Biochemist: Which surface of the target does this binder cover?

Structural biologist: The target is a bacterial DUF493 domain-containing protein, and the binder, a nanobody, lies across its N-terminal helix, the neighbouring strands and its C-terminal tail. The structures and binding changes we discuss are computed predictions, not observations.

Biochemist: Here is the target: MDEKKLNQLKAVLDETMEWPSPYVFKFIVPVDQKESLIALVGDADVSFRPSKKGNYMSITVKKHLQSSEDVITIYLRVSSIEGIISL

And the starting nanobody: QVQLVESGGGLVQPGGSLRLSCAASGISISDSYVGWYRQAPGKQRELVARSHTGVSPTYADSVKGRFTISRDNDKSTVYLQMNSLKPEDTAVYYCNILSIRGGYEYYTVSWGQGTQVTVSS

The two are predicted to dock like this:
Amino acid sequence: MDEKKLNQLKAVLDETMEWPSPYVFKFIVPVDQKESLIALVGDADVSFRPSKKGNYMSITVKKHLQSSEDVITIYLRVSSIEGIISL
Amino acid sequence: QVQLVESGGGLVQPGGSLRLSCAASGISISDSYVGWYRQAPGKQRELVARSHTGVSPTYADSVKGRFTISRDNDKSTVYLQMNSLKPEDTAVYYCNILSIRGGYEYYTVSWGQGTQVTVSS
Repeated sequence: MDEKKLNQLKAVLDETMEWPSPYVFKFIVPVDQKESLIALVGDADVSFRPSKKGNYMSITVKKHLQSSEDVITIYLRVSSIEGIISL
Repeated sequence: QVQLVESGGGLVQPGGSLRLSCAASGISISDSYVGWYRQAPGKQRELVARSHTGVSPTYADSVKGRFTISRDNDKSTVYLQMNSLKPEDTAVYYCNILSIRGGYEYYTVSWGQGTQVTVSS
């Protein structure tokens, strides 16, 4: 987890977006981590698409957030998932 | 190198319409946040409209129902249709594109040079 890059993203979001706002996250997770991701992102519009081999899922999370801090919080939470890739 | 060029500004009477265009080169806009901002003399730049694929656009309260953001991903162009223009819409209008890749690891923020919109009082 690179805190410097997260803080830089937070600053860019505060400059370019107004809050509250819908925000889109994209992840790739191992299939057996689907429920873990759902639990960690909370109330959100979540859609899934399995990989060609079926070992991973592509996940799009659309969530209404109150601030750029909420974006950072979601990234920090989901970082606990082994094998997760943020897109 | 990402480059944004706005066009379509001009002088218009109250109640009139303009369509702004923002041509982007060096970036795909299909997975980017695209937006229009404006800045009147002596004021801070404010968000007018923002769009991302698959999410309903957001608008400043002052322009809701009058302005529509749209995009043509094949032409890498973002549009702002401005109807029922008022003198308070007079400003320089800027296109902005925020592209985020690898979650938070890579991002590009690009601004255009602006196009003047003047609504006669």

Numbering is sequential along each chain, not by an antibody scheme. Each mutant is compared with the template, the best design so far.

The first combines Y33A in CDR1 with N96Q and Y107H in CDR3. Binder Y33 touches target M17 and Y23 and hydrogen-bonds to the V24 backbone, N96 grazes target T16, and Y107 lies against target Q8 and V12. Does it bind more tightly or more loosely?

Structural biologist: More loosely, by prediction, with no reliable placement on the target. Losing the ring at 33 is a plausible cause, but the replacements cannot be separated.

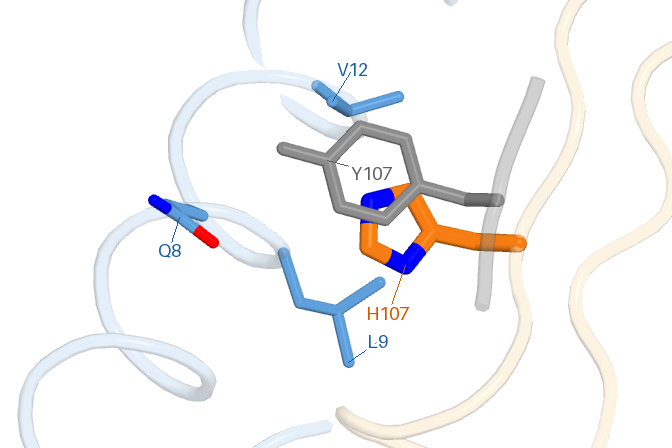
Y107H beside target Q8, L9 and V12, with the old side chain gray, the new one orange and target residues blue, as in all close-ups. Throughout, dashed lines are the polar contacts of just the one model drawn; the text goes by what most predictions agree on, which may be fewer bonds.

Biochemist: Does Y33F alone, removing just that tyrosine's hydroxyl, help or hurt?

Structural biologist: Neither, in the model. Phenylalanine keeps target M17 and Y23 and loses the hydrogen bond, so the ring seems to be what counts.

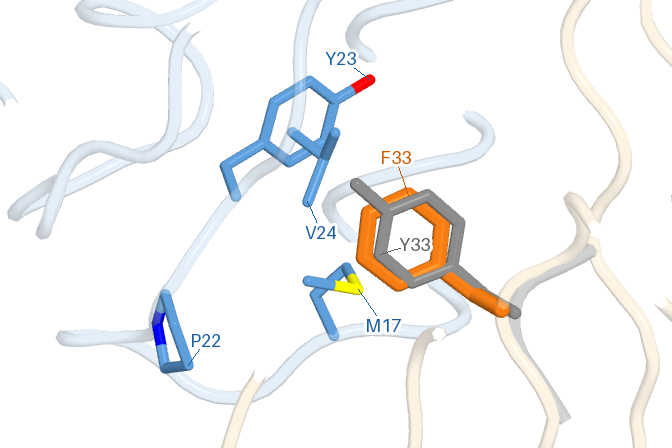
Y33F with target M17, Y23 and V24.

Biochemist: Binder R50, in CDR2, contacts target M17 and hydrogen-bonds to S21. What's the verdict on R50Y?

Structural biologist: Neutral, with predicted binding about unchanged. Tyrosine gives up target M17 but still bonds to S21, so a positive charge appears unnecessary here.

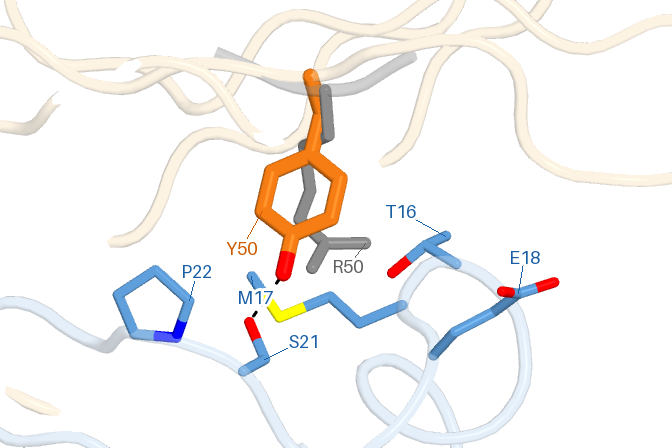
R50Y near target M17 and S21.

Biochemist: Binder Y104, in CDR3, touches target M1, D2, K5, L6, L9 and Y75, and hydrogen-bonds to the D2 backbone. Can Y104Q out-bind the template?

Structural biologist: No, it is predicted to fall short, and its position is uncertain. Glutamine probably cannot cover those leucines as a broad ring does.

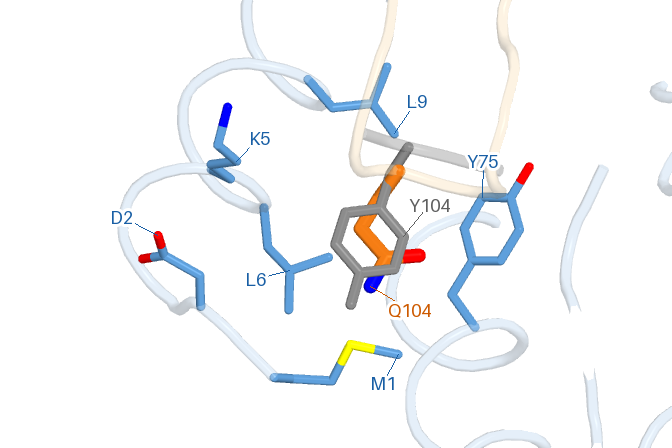
Y104Q among target K5, L6, L9 and Y75.

Biochemist: Would Y104K, putting a long charged chain in that spot, bind any differently from the template?

Structural biologist: Yes, more weakly in the prediction, again without a dependable docking. Lysine likely suits the greasy patch poorly, and target K5 may repel it.

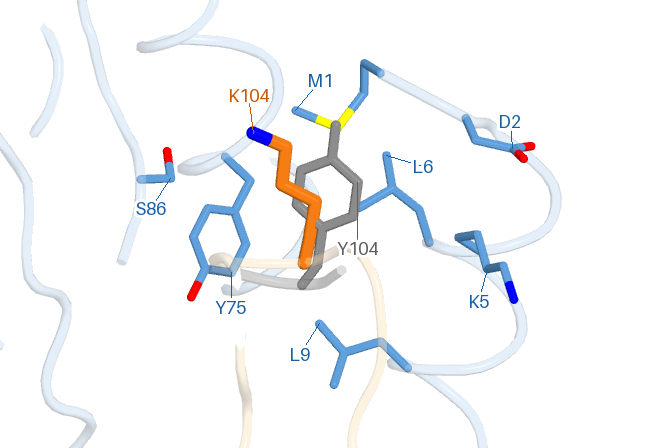
Y104K among target D2, K5, L6 and L9.

Biochemist: Back to binder Y33, against target M17 and Y23. Is Y33W tighter or looser?

Structural biologist: Tighter, as computed, and it becomes the template. Tryptophan touches the same two residues without the bond to target V24. Its larger ring presumably buries more of their surface.

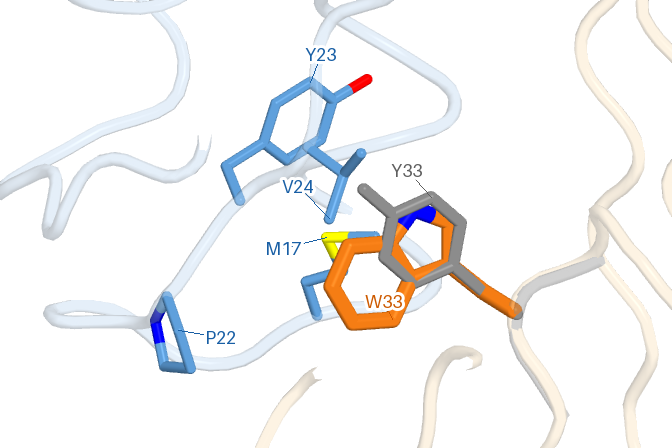
Y33W with target M17, Y23 and V24.

Biochemist: Binder G54, in CDR2, makes a backbone hydrogen bond to target K62. Does G54S help or hurt?

Structural biologist: Neither, by prediction, so we keep the template. Serine preserves the bond and adds a contact with target V24, apparently too little to matter.

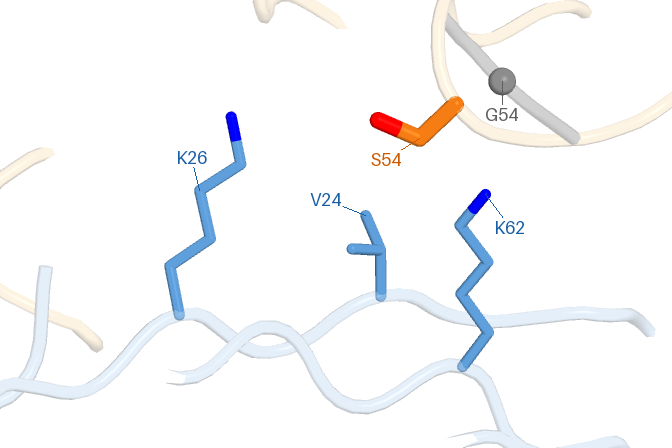
G54S near target V24, K26 and K62.

Biochemist: Next come L98A, G103F and Y107V, all in CDR3. Binder L98 rests on target V12, G103 pairs with the backbone of target S86 and L87, and Y107 covers target Q8 and V12. The verdict?

Structural biologist: Strongly unfavourable in the model, with no convincing arrangement of the complex. Shrinking both 98 and 107 may leave target V12 poorly covered, though no single replacement can be blamed.

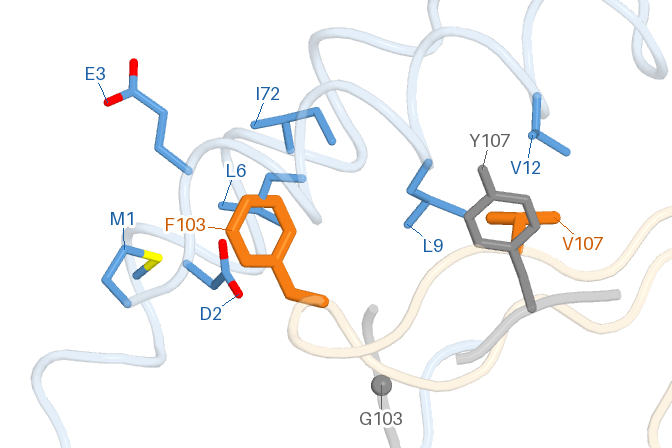
G103F and Y107V laid onto the template's pose, with target L6, L9, V12 and I72.

Biochemist: Now G103F with G54Q and V55L. Both glycines make the backbone bonds we described, and binder V55, in CDR2, touches target P22 and K62. Can this out-bind the template?

Structural biologist: Yes, it is predicted to, and all three carry forward. Binder Q54 keeps its bond and reaches target V24, while L55 adds target Y23 and V24. F103 nestles among target F27, Y75, V78, S79, I84 and S86, and binder G102 takes over the backbone pairing with S86. Binder Y107 also gains a hydrogen bond to target Q8, while Y104 leaves target Y75. Extra hydrophobic burial could explain the gain, but this mutant cannot say where.

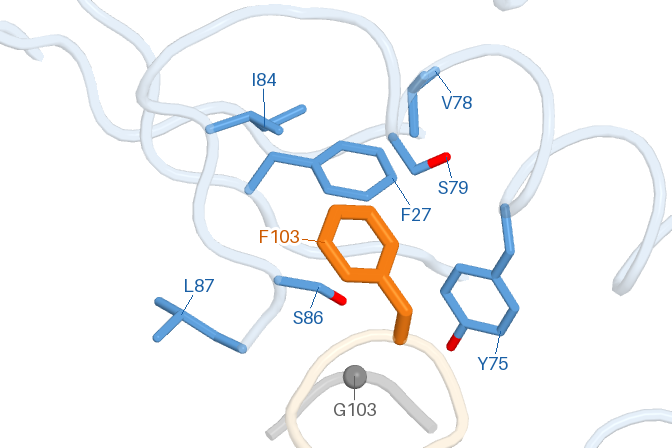
G103F among target F27, Y75, V78 and I84.

Biochemist: Would N96Y, L98I and Y107E together change anything? Binder N96 skims target T16, L98 sits on target V12, and Y107 now contacts target Q8, L9 and V12.

Structural biologist: Yes, predicted binding is far weaker, and no trustworthy complex emerges. A carboxylate beside the helix's hydrophobic face could be costly, as could crowding at 96 or different branching at 98.

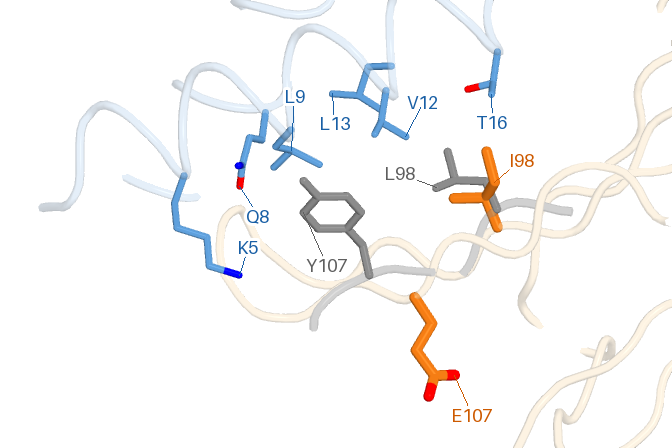
L98I and Y107E along target Q8, L9, V12 and T16.

Biochemist: Take R50S, L55Y and E105D. Binder R50 now touches target T16 and M17 and bonds to the T16 backbone, L55 spans target P22, Y23, V24 and K62, and E105, in CDR3, just brushes target K5. Tighter or looser?

Structural biologist: Much looser, the model says, and it cannot place the binder with confidence. Serine may be too short to stand in for arginine, or tyrosine too bulky for leucine's site.

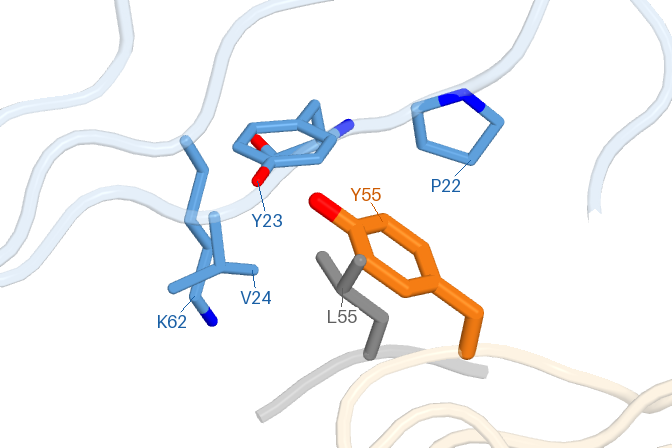
L55Y with target P22, Y23, V24 and K62.

Biochemist: F103G takes the ring back out from among target F27, Y75, V78 and I84. Does that help or hurt?

Structural biologist: Neither, as predicted, and the template retains F103. Glycine regains its backbone bond to target S86 at binder G102's expense. Binder Y104 shifts from target K5 to Y75, and E105 forms a salt bridge with target K5. The loop seems to have two comparable arrangements, which suggests the earlier gain came mainly from Q54, L55 or both.

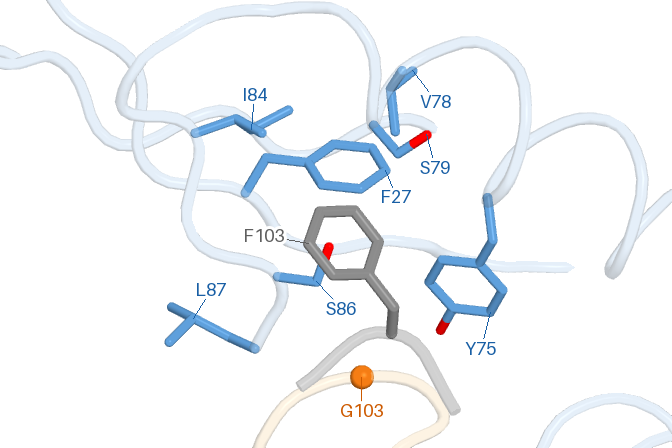
F103G near target F27, Y75, I84 and S86.

Biochemist: What's the verdict on D31F, I100F and V109N? Binder D31, in CDR1, has a salt bridge to target K26. In CDR3, I100 touches target L9 and Y75, and V109 touches target V12.

Structural biologist: Unfavourable, with weaker predicted binding. Binder F31 scarcely reaches target K26, F100 trades target Y75 for L87, and N109 sets a polar amide against target V12. Binder F103 also loses target F27, and Y107 its bond to target Q8. The missing salt bridge and the polar mismatch are both reasonable suspects.

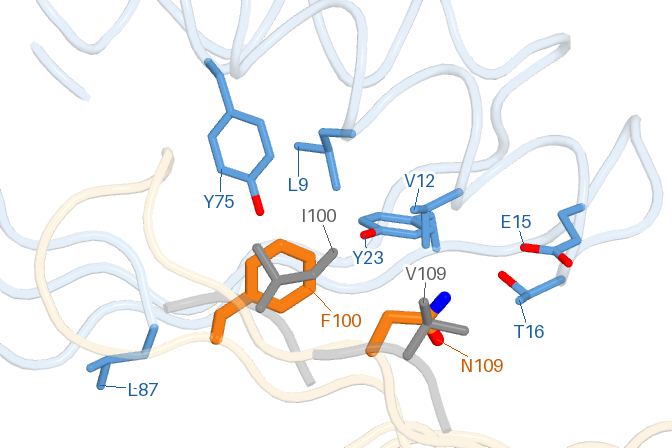
I100F and V109N with target L9, V12, Y75 and L87.

Biochemist: Can R50Y, L55Y and I100L out-bind the template? The old residues contact target T16 and M17, the P22 to V24 stretch with K62, and L9 and Y75, respectively.

Structural biologist: No, the prediction falls far short, with no settled binding mode. R50Y was harmless on an earlier template, which points tentatively toward L55Y or I100L.

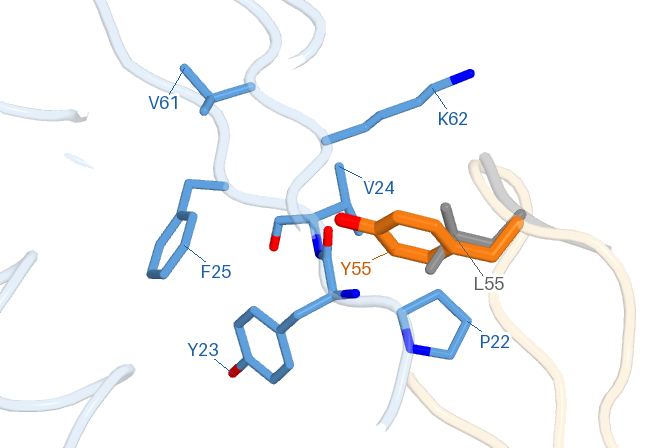
L55Y laid onto the template's pose, with target P22, Y23, V24 and K62.

Biochemist: Would L98D, R101W and G102P bind differently? In CDR3, L98 covers target V12, R101 lightly touches target S86 and L87, and G102 pairs with the S86 backbone.

Structural biologist: Yes, far more weakly by computation, and the docking is unreliable. Aspartate would put charge against a valine, while proline lacks a backbone NH and restricts the loop. Either could contribute, as could tryptophan's bulk.

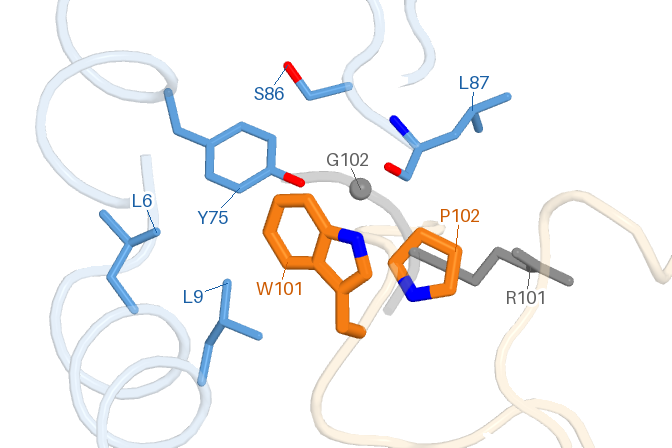
R101W and G102P near target Y75, S86 and L87.

Biochemist: Consider H52F, L55N and Y104F. Binder H52, in CDR2, touches target V24, L55 lies alongside on target P22 to V24 and K62, and Y104 now meets target D2, K5 and L6. Tighter or looser?

Structural biologist: Far looser, as modelled. Binder F52 adds target K26, and F104 finds target M1, L6, L9, I72, Y75 and L76. But N55 loses target P22 and Y23, and binder Q54 loses both target V24 and its bond to K62. I suspect that weakened CDR2 grip, though nothing isolates it.

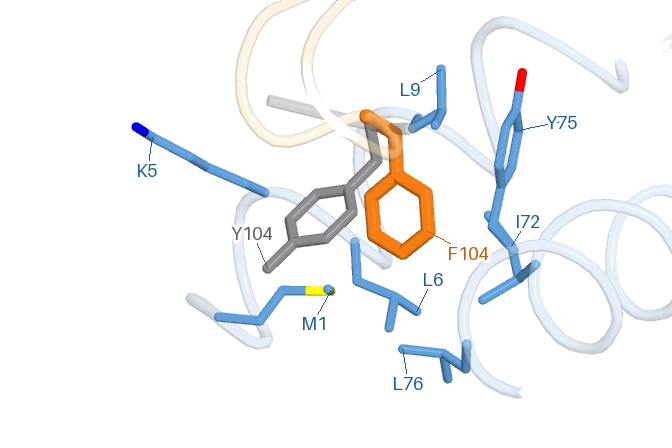
Y104F among target L6, L9, I72, Y75 and L76.

Biochemist: Does Y104W alone, at that contact with target D2, K5 and L6, help or hurt?

Structural biologist: Neither, by prediction, so the template stands. Tryptophan leaves target D2, keeps K5 and L6, and reaches L9, Y75 and L76. A larger ring appears to fit, but touching more residues brings no clear benefit.

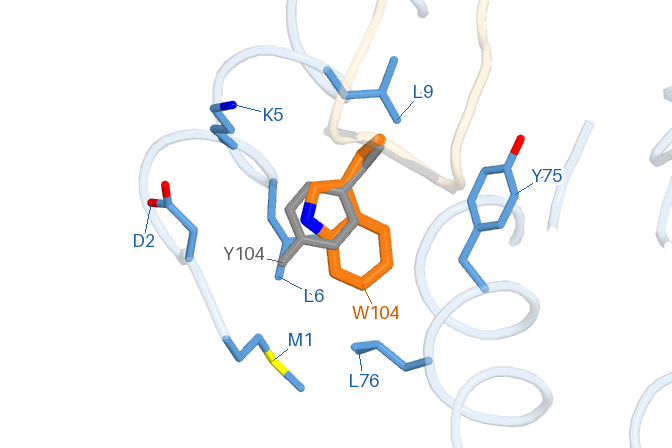
Y104W among target K5, L6, L9, Y75 and L76.

Biochemist: And the verdict on H52V, L55Y and G102H? Binder H52 touches target V24, L55 the P22 to V24 stretch and K62, and G102 the target S86 backbone.

Structural biologist: Very unfavourable in the prediction, without a credible bound position. Every mutant carrying L55Y has fared this way, suggesting tyrosine fits badly, but it always comes with other replacements.

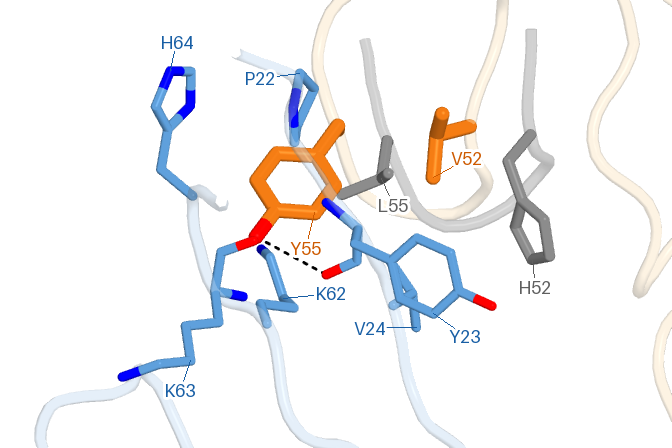
L55Y and H52V near target P22, V24 and K62.

Biochemist: Can Y104W with Y107V and V109M out-bind the template? Binder Y104 meets target D2, K5 and L6, Y107 bonds to target Q8 and covers L9 and V12, and V109 touches target V12.

Structural biologist: Yes, by a large predicted margin, and all three are kept. Binder W104 contacts target K5, L6, L9, Y75, L76 and S79, V107 touches only target L9, and M109 spans target V12 and T16. Binder E105 gains a salt bridge to target K5, and W111 a hydrogen bond to target E15. Since Y104W alone is neutral, the gain probably needs V107, M109 or both. Perhaps the smaller valine lets the loop settle while methionine covers more of the helix.

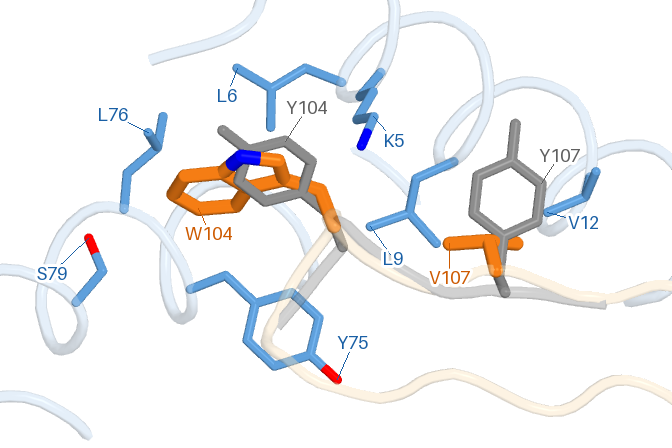
Y104W and Y107V with target K5, L6, L9, Y75 and L76.

Biochemist: Which design is best overall?

Structural biologist: That last one, carrying Y33W, G54Q, V55L, G103F, Y104W, Y107V and V109M. It is predicted to bind far better than the start, with a confidently modelled interface.

Its sequence is: QVQLVESGGGLVQPGGSLRLSCAASGISISDSWVGWYRQAPGKQRELVARSHTQLSPTYADSVKGRFTISRDNDKSTVYLQMNSLKPEDTAVYYCNILSIRGFWEYVTMSWGQGTQVTVSS

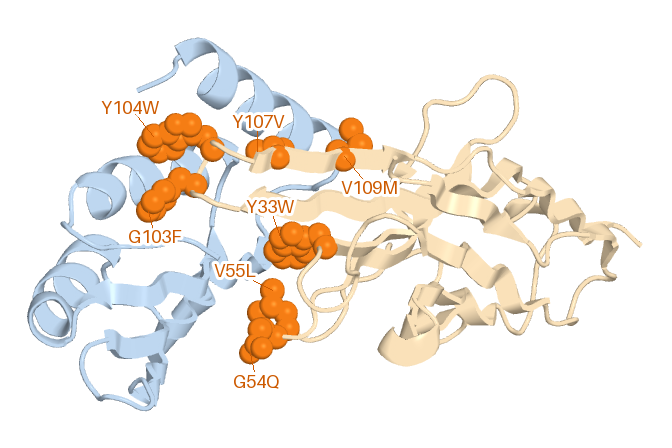
The final complex, with the target pale blue, the binder pale orange and side chains that differ from the start as orange spheres.

Biochemist: So what does this target want from a binder?

Structural biologist: The predictions favour hydrophobic coverage of two areas. On the strand side, binder 33 wants an aromatic against target M17 and Y23, with tryptophan the best tried. Q54 and L55, taken together, suit the surface around target V24 and K62.

On the helix side, they favour tyrosine or tryptophan at binder 104, near target L6, and aliphatic side chains at 98, 100, 107 and 109 along target L9, V12 and T16, although those four were only changed in combinations. Binder 103 can be glycine or phenylalanine, with the loop's backbone pairing to target S86 either way. The final model also has salt bridges from binder D31, R45 and E105 to target K26, E15 and K5, respectively, whose individual worth is untested.

Avoid glutamine or lysine at binder 104. On the weaker evidence of combined replacements, also avoid tyrosine or asparagine at 55, changes to L98 or G102, and polar or charged groups facing target V12.